A glutamate on a surface loop, next to a proline and near an aspartate, marks the site where this antibody Fv meets its target, a bacterial DsrE family protein.

Target sequence: MAEELKLLIHVAQKERWDIATKNALNFLKTAKEGETLKVVLIANGDSVTRCTKCDRALFDNLKQLVLDGGKVFLCENSLRNFEIPKSRLPEVFDTVPAAIRALVDYQRDGWIYVRP

Starting Fv: VH: QVQLVQSGAEVKKPGSSVKVSCKASGGSIFDYAYGWVRQAPGQGLEWVGSVIPLKGKINYARKFQGRVTITADKSSNIAYMELTSLRFEDTAVYYCARLYRGFDPDRPGHHHYAMGVWGQGTTVTVSS VL: QSALTQPPSASGSPGQSVTISCTGTYNDVGRYNYVSWYQQHAGKVPKLMIFEGKPASSGVPDRFSGSKSGNTASLTVSGLQAEDEADYYCSSNADSPLDLVFGGGTKLTVL

Here is the predicted structure of the unmutated complex.
């Protein structure tokens, strides 16, 4: 089995999306022969409010990340707290029930935690 | 506001093909999922297929498997539905729609879709 | 069973409440928390009325409501008005969320 490197990026503030997304894209470019790289972004708190008002540059980077095999999750509890309806949630975003639980579960499954 | 403008009415012979377009405005077609339904004269709504362009995910109704192709073109911002080997019973109004995506608070992680923003419809008539 | 079962017709007088049922199976209705509802006036494009159990937009009157129990969903129209006369379709999802399933439609007549 090829070596699997799993990066977990936590986006807790709306201002951190740009650097978090760039970190994820840069990570995926570092694959060596025989490596499988995985990256997941998990966003909670006010960071989820950025999903309805992404600027073009961020949105293009997020779409490229998904095309490159990354996954981007928003906390459902945070979406409810900010009253963000599902019709406003672009397909680049998926959801997890509670970000904090997901962060624990991913780390228990060998994902390396980074908060940019 | 997102608007969906569909191509004009088509008259086709049996055995031919039709390709209906659905142009999105107010955002990239790769931002959302899209669905296609049809309605034969005097009949109900019938699902044809759906697509998530960003993820390359496409599902067709079993009835249309092998005869329908749904695509999306990022550069033109147009979604397409092509139906081949047309029959008289394919006469219908064909609608595209941007899907609304929901998540179920009682079943976390589960998504569901509905036809949210509708195009105006394209009448396809199959006659000899 | 690719279609959900709706009564072919329903009727009520102005001001009354009318309920339209939508029955499927566990795999298309029971497993999902919500069923969506569409209104279609004659010759018009369908309109999403109920999404996730509530009015789909600010243009949908609050007198339209949706509920679900087991494999059966219901659309209730209270305070019935003449303009509510239309065809109503329910929809849900099947094995995949992208696999939409529609009901056969219910023609609502306002007496």
């Amino acid at each position: 089995m090829a070596e699997e490197l799993k990066l977990l990026i936590h986006v807790a503030q709306k201002e951190r999306w740009d650097i978090a997304t760039k970190n994820a894209l840069n990570f995926l470019k570092t694959a060596k022969e025989g490596e499988t790289l995985k990256v997941v972004l998990i966003a909670n708190g006010d960071s989820v409010t950025r999903c309805t008002k992404c600027d073009r540059a961020l949105f293009d980077n997020l779409k490229q990340l998904v095309l490159d095999g990354g996954k981007v999750f928003l906390c459902e509890n945070s979406l409810r707290n900010f009253e963000i309806p599902k019709s406003r949630l672009p397909e680049v975003f998926d959801t997890v029930p509670a970000a904090i639980r997901a962060l624990v579960d991913y780390q228990r499954d060998g994902w390396i935690y980074v908060r940019p | 506001q997102v608007q969906l403008v569909q191509s004009g009415a088509e008259v086709k012979k049996p055995g031919s093909s039709v390709k209906v377009s659905c142009k999105a405005s107010g955002g990239s077609i790769f931002d959302y999922a899209y669905g296609w339904v049809r309605q034969a004269p005097g009949q109900g709504l019938e699902w044809v297929g759906s697509v998530i362009p960003l993820k390359g995910k496409i599902n067709y109704a079993r009835k249309f498997q092998g005869r329908v192709t749904i695509t999306a073109d990022k550069s033109s911002n147009i979604a397409y539905m092509e139906l081949t080997s047309l029959r008289f019973e394919d006469t219908a109004v064909y609608y595209c729609a941007r899907l609304y995506r929901g998540f179920d608070p009682d079943r976390p992680g589960h998504h569901h879709y509905a036809m949210g923003v509708w195009g105006q419809g394209t009448t396809v008539t199959v006659s000899s | 069973q690719s279609a959900l079962t709706q009564p072919p017709s329903a009727s009520g007088s102005p001001g009354q409440s009318v309920t339209i049922s939508c029955t499927g199976t566990y795999n298309d209705v029971g497993r999902y928390n919500y069923v969506s509802w569409y209104q279609q006036h004659a010759g018009k494009v369908p309109k999403l009325m109920i999404f996730e159990g509530k009015p789909a937009s600010s243009g949908v009157p609050d007198r339209f409501s949706g509920s679900k129990s087991g494999n059966t969903a219901s659309l209730t129209v209270s305070g019935l008005q003449a303009e509510d006369e239309a065809d109503y379709y329910c929809s849900s999802n099947a094995d995949s969320p992208l696999d939409l399933v529609f009901g056969g439609g219910t023609k609502l007549t306002v007496l």

Structures and outcomes here all come from computation, with no assay behind them. Binder residues are labelled HC (heavy chain) or LC (light chain), unlabelled residues are the target's, and numbering is sequential along each chain. Each variant is compared with the parent sequence, the best design so far.

Problem: Should HC R101T with LC E52Q be avoided?

Solution: Yes, predicted binding drops sharply, and no reliable pose emerges. In the parent sequence, HC R101 forms salt bridges with E91 and D94 and hydrogen bonds to the backbone of L89, P90 and F93. Threonine is short and uncharged, so it is the likelier cause, since LC E52 has no steady contact.

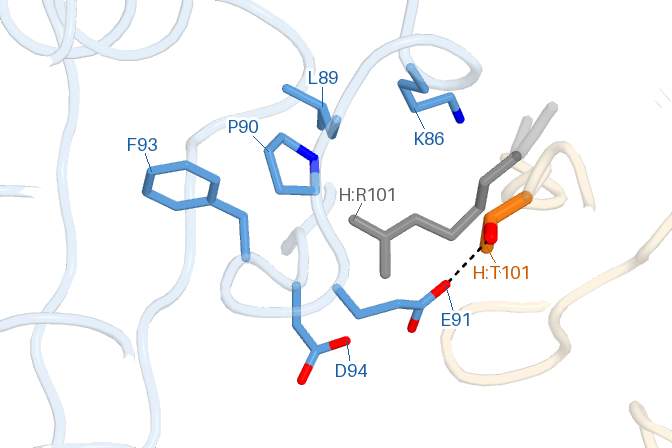
HC R101T near L89, P90, E91, F93 and D94, with the old side chain gray, the new one orange and the target blue. Only one of the repeated predictions is pictured each time, with dashes for its possible hydrogen bonds; only those that persist from model to model count as bonds in the text.

Problem: Do HC Y100R and R101H make the association less stable?

Solution: Yes, it is predicted to be far less stable, with no dependable pose. HC Y100 rests against S87 in the parent sequence. Arginine there may clash electrostatically with K86 and R88, while histidine lacks the reach and steady charge of HC R101.

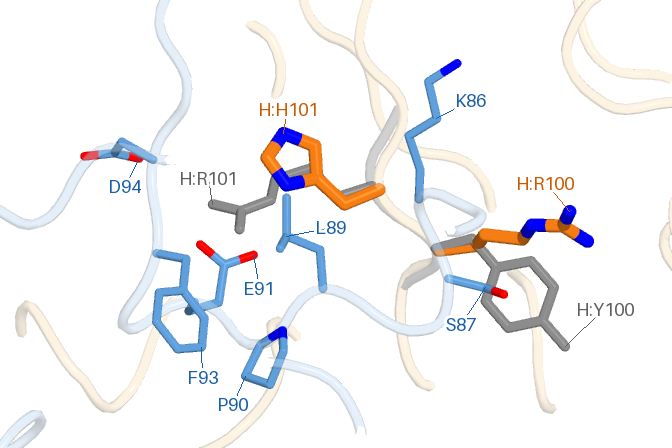
HC Y100R and R101H overlaid on the parent's pose, near K86, S87, E91 and D94.

Problem: Could you say whether HC S28P, L54N and R98Y together favor binding?

Solution: They are predicted to be strongly unfavorable, and the pose is uncertain. HC L54 normally nestles among K63, V66, L67, E91 and V92, a partly greasy patch that probably suits asparagine poorly. HC S28 only grazes K63 and HC R98 has no steady contact, but replacing either could distort a loop.

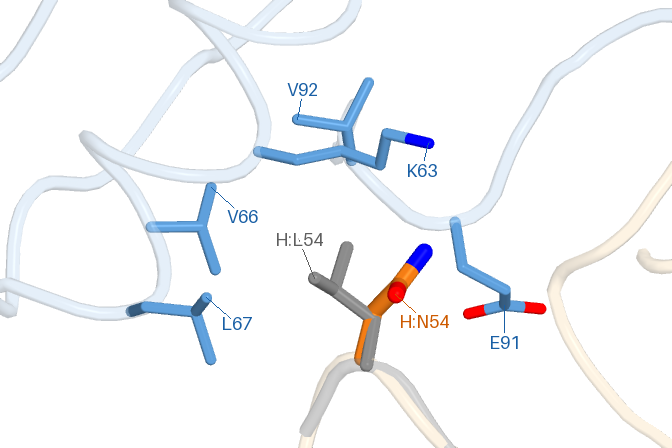
HC L54N overlaid on the parent's pose, near K63, V66, L67, E91 and V92.

Problem: With HC D31Y and K55Q, would the binder hold on more firmly?

Solution: No, the predicted hold is about the same. HC Y31 trades a salt bridge with K63 for packing against it and a hydrogen bond to D60. HC Q55 gives up salt bridges to E91 and D94, and HC L54 leaves V66 and L67. New contacts, including an HC K74 salt bridge to D60, may offset these losses.

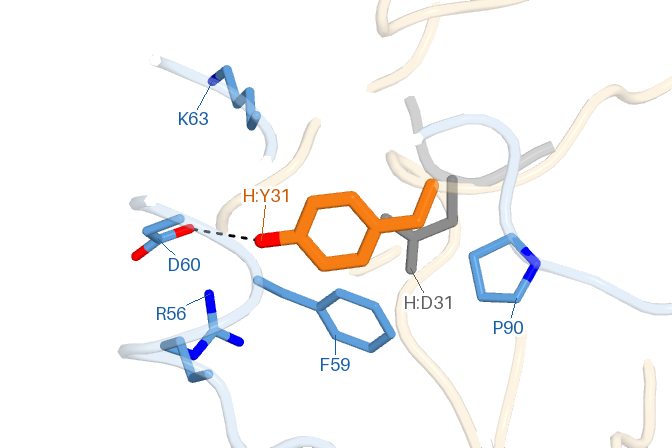
HC D31Y near the target's F59, D60, K63 and P90.

Problem: Should the combination HC Y32Q, P105K and Y113F be avoided?

Solution: Yes, predicted binding drops. HC Q32 merely brushes P90, where the tyrosine ring packed. HC F113 lacks the hydroxyl that bonded to E91, and either loss could matter. HC position 105 has no steady contact before or after.

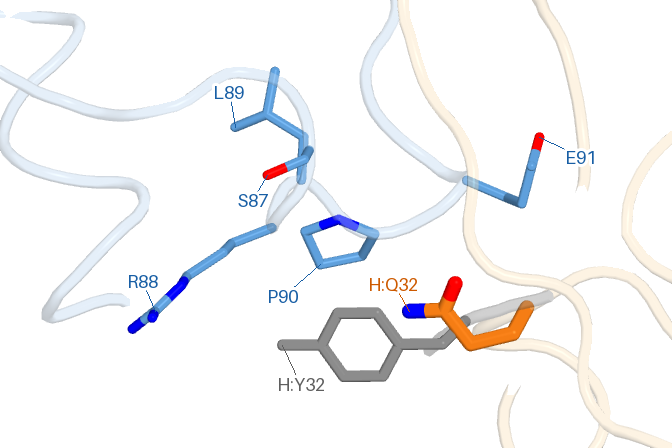
HC Y32Q near L89, P90 and E91.

Problem: Do HC A33H and H111Y destabilize the complex?

Solution: Yes, the modelled complex is less stable. Both replace faint contacts with closer ones: HC H33 packs against E91, and HC Y111 hydrogen-bonds to D94 and the T95 backbone. The contacts do not explain the decline.

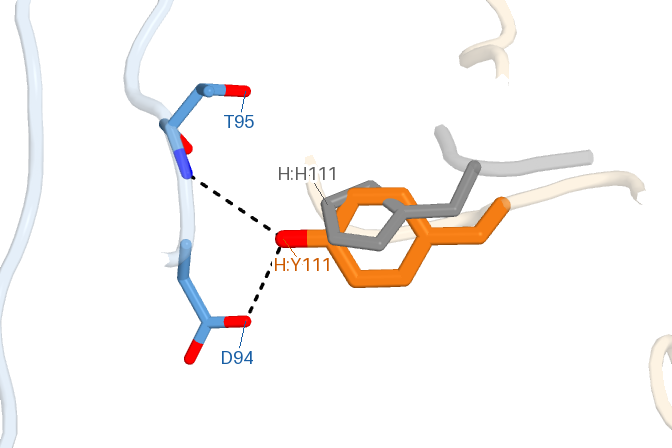
HC H111Y beside D94 and T95.

Problem: Are HC R101P and Y113W a favorable pair?

Solution: No, the prediction is very unfavorable and gives no trustworthy pose. Both original residues engage E91. Proline cannot supply arginine's charge or hydrogen bonds and may bend the loop, while tryptophan is bulkier than tyrosine and has no hydroxyl.

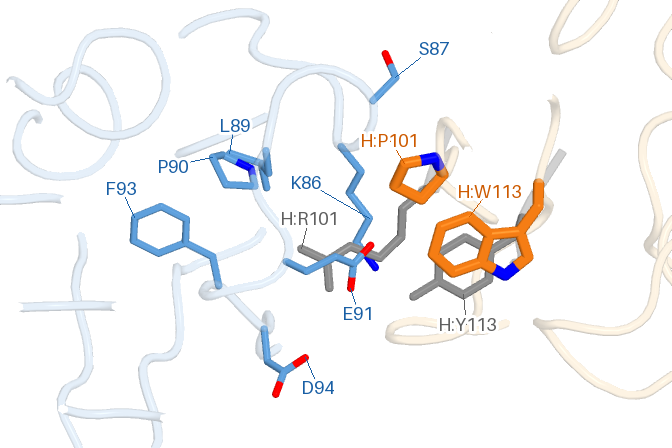
HC R101P and Y113W near L89, P90, E91, F93 and D94.

Problem: Would HC S28D, G109F and Y113G give a firmer grip?

Solution: No, the expected grip is far weaker, with no settled pose. Glycine removes the HC Y113 side chain that packs and bonds with E91. The other two positions make little or no contact, though replacing flexible HC G109 could reshape CDR-H3.

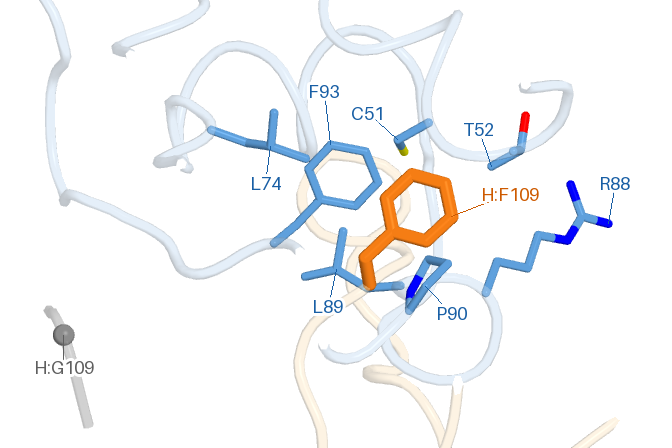
HC G109F overlaid on the parent's pose, near C51, R88, L89 and F93.

Problem: Should HC Y32W, F103N and P108Y be avoided?

Solution: Not necessarily; the set is predicted to be neutral. HC W32 extends its packing from P90 to R88 and L89, and HC N103 adds hydrogen bonds to K86 but leaves T95. HC Y108 loses the contact with P97, and HC R101 loses its P90 bond and E91 packing. Gains and losses appear to cancel.

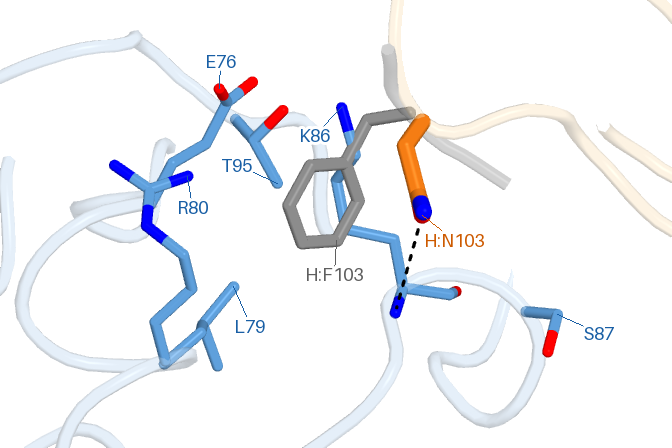
HC F103N near K86, S87 and T95.

Problem: Do HC G56R and Y100Q make the association less stable?

Solution: No, it is predicted to become far more stable, and this variant becomes the parent sequence. HC R56 reaches the L67 backbone with a hydrogen bond, where glycine had no steady contact. HC Q100 gives up the packing on S87. The new bond plausibly helps, but shedding the bulky ring may too.

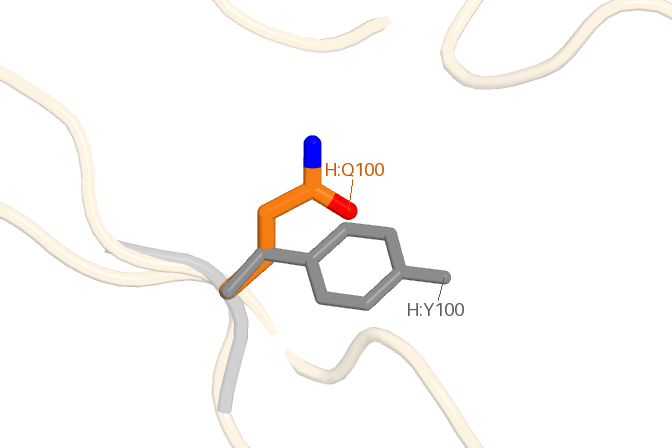
HC Y100Q with the earlier binder overlaid on the new pose, and no target residue near enough to draw.

Problem: Would you call HC R56A with R101N favorable?

Solution: No, the pair is predicted to be unfavorable. Alanine loses the L67 bond. HC N101 contacts K86 and S87 instead of bridging to E91 and bonding to L89, P90 and F93. New contacts, such as an HC K55 salt bridge to D94, apparently fail to compensate.

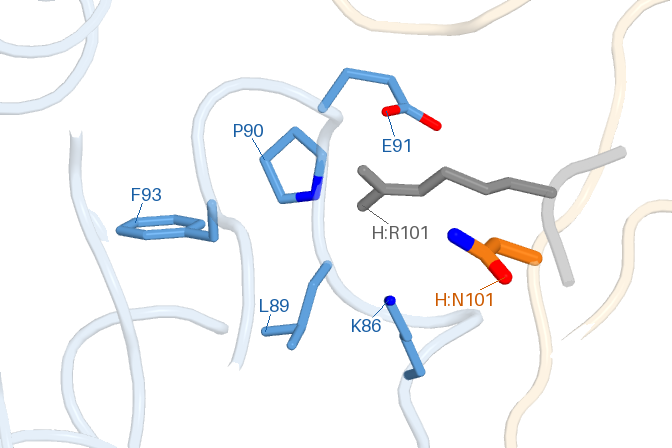
HC R101N near K86, L89, P90, E91 and F93.

Problem: Had HC D31L and L54Q been introduced, would the binder hold more firmly?

Solution: No, less firmly, according to the prediction. HC L31 adds packing on P90 but forfeits the K63 salt bridge. HC Q54 bonds to the backbone of E91 and V92 yet leaves K63, V66 and L67, and HC R56 loses its L67 bond. Polar bonds seem a poor exchange for leucine's packing.

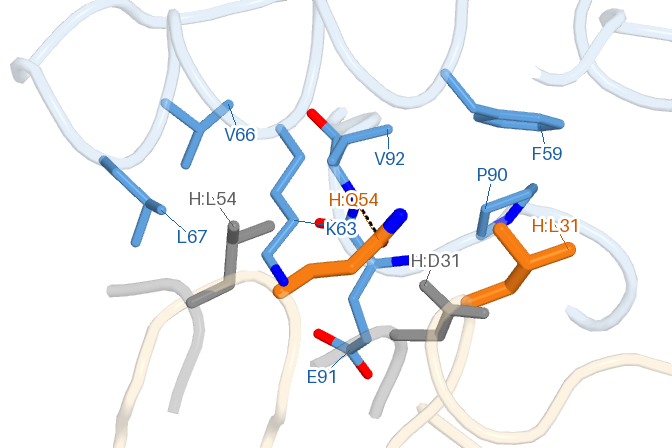
HC D31L and L54Q near F59, K63, V66, L67 and V92.

Problem: Should HC F30L, D31G and R56L be avoided?

Solution: Yes, predicted binding falls steeply. HC L30 packs on K63 instead of L67, and HC L56 cannot make arginine's bond to L67. HC G31 keeps its backbone bond to E91 but loses F59 and K63. The binder's weakened hold on this helix is a likely reason.

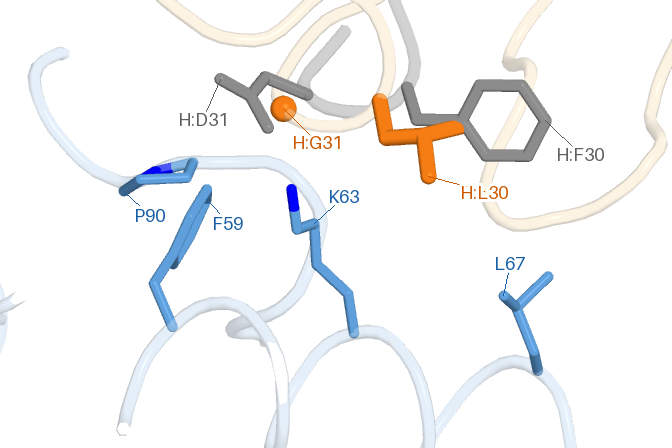
HC F30L and D31G near F59, K63, L67 and P90.

Problem: Do HC Y32F, Q100D and D104Y reduce the stability of the complex?

Solution: No, computed stability rises, and all three pass into the parent sequence. HC D100 forms a salt bridge with R88, where glutamine had no steady partner. HC F32 still packs on P90, and HC Y104 grazes K86. HC K55 and HC R101 both gain salt bridges to D94. Better charge pairing probably contributes, though no mutation is tested alone.

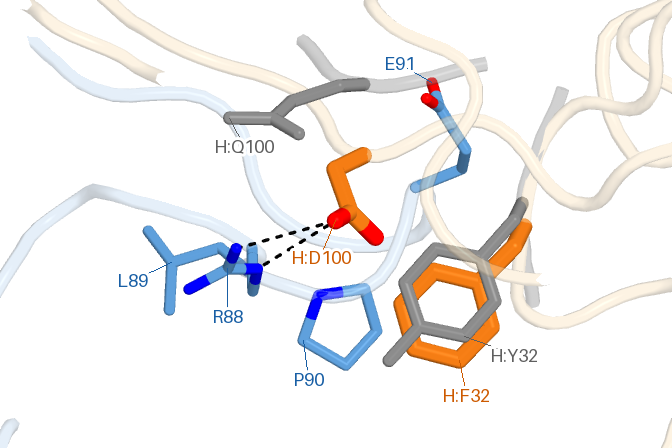
HC Y32F and Q100D near R88, L89, P90 and E91.

Problem: Is HC P108S with LC N33G a favorable change?

Solution: Yes, it is predicted to be favorable, and both mutations join the parent sequence. Neither new residue makes a steady contact, and the packing of HC P108 on P97 disappears. HC F32 gains R88 and L89, however, and HC K55 packs on E91. The benefit may be indirect, through loops settling differently.

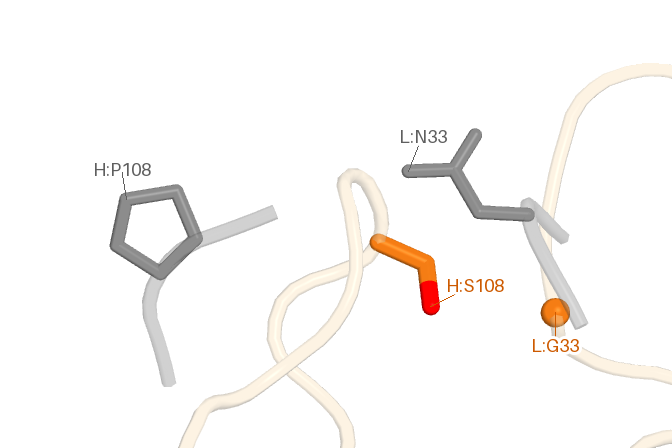
HC P108S and LC N33G with the earlier binder overlaid on the new pose, and no target residue near enough to draw.

Problem: With HC F30V and F32L, would the binder hold on more tightly?

Solution: No, the predicted hold is much looser, and no convincing pose is found. In the parent sequence, HC F30 packs on L67, and HC F32 on R88, L89 and P90. Smaller aliphatic side chains probably cannot cover the same surfaces.

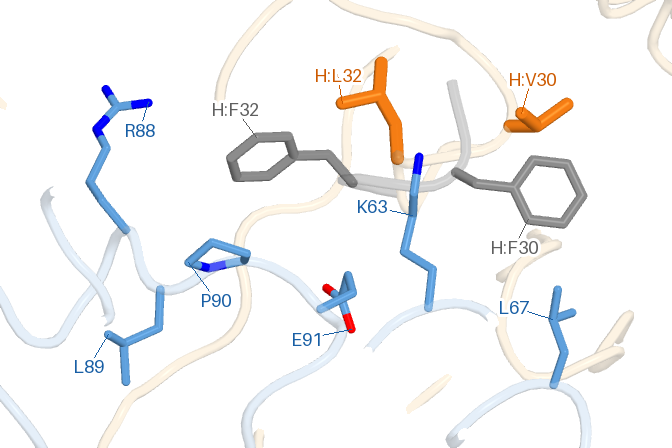
HC F30V and F32L near L67, R88, L89 and P90.

The best design overall carries HC Y32F, G56R, Y100D, D104Y and P108S, plus LC N33G. It is predicted to bind far better than the starting Fv, with a confidently modelled interface.

Final sequence: VH: QVQLVQSGAEVKKPGSSVKVSCKASGGSIFDFAYGWVRQAPGQGLEWVGSVIPLKRKINYARKFQGRVTITADKSSNIAYMELTSLRFEDTAVYYCARLDRGFYPDRSGHHHYAMGVWGQGTTVTVSS VL: QSALTQPPSASGSPGQSVTISCTGTYNDVGRYGYVSWYQQHAGKVPKLMIFEGKPASSGVPDRFSGSKSGNTASLTVSGLQAEDEADYYCSSNADSPLDLVFGGGTKLTVL

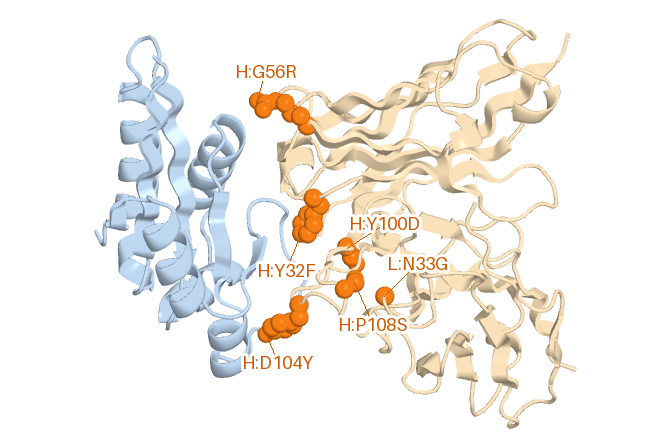
The final complex, with the target pale blue, the binder pale orange and side chains that differ from the start as orange spheres.

The predictions favor a binder that surrounds E91 and pairs with nearby charges, although mutations always came in groups, so each position's role is inferred. Arginine at HC 101 reaches E91, D94 and the loop backbone, and tyrosine at HC 113 bonds to E91. Lysine at HC 55 adds salt bridges but seems more replaceable. Aspartate at HC 100 complements R88, and an aromatic ring at HC 32 covers R88 to P90.

On the helix, the predictions favor phenylalanine at HC 30 and leucine at HC 54 against L67, and arginine at HC 56 for its backbone. HC 31 does best with a side chain that engages both F59 and K63. In the final model, HC F103 and HC Y104 also pack around L79, though an earlier variant tolerates losing HC F103.

The changes to avoid, on these predictions, are replacing HC R101 or HC Y113, making HC 54 polar, and removing the rings at HC 30 or HC 32. Extra bulk at HC 33 and HC 111 together is also disfavored, despite the contacts it adds.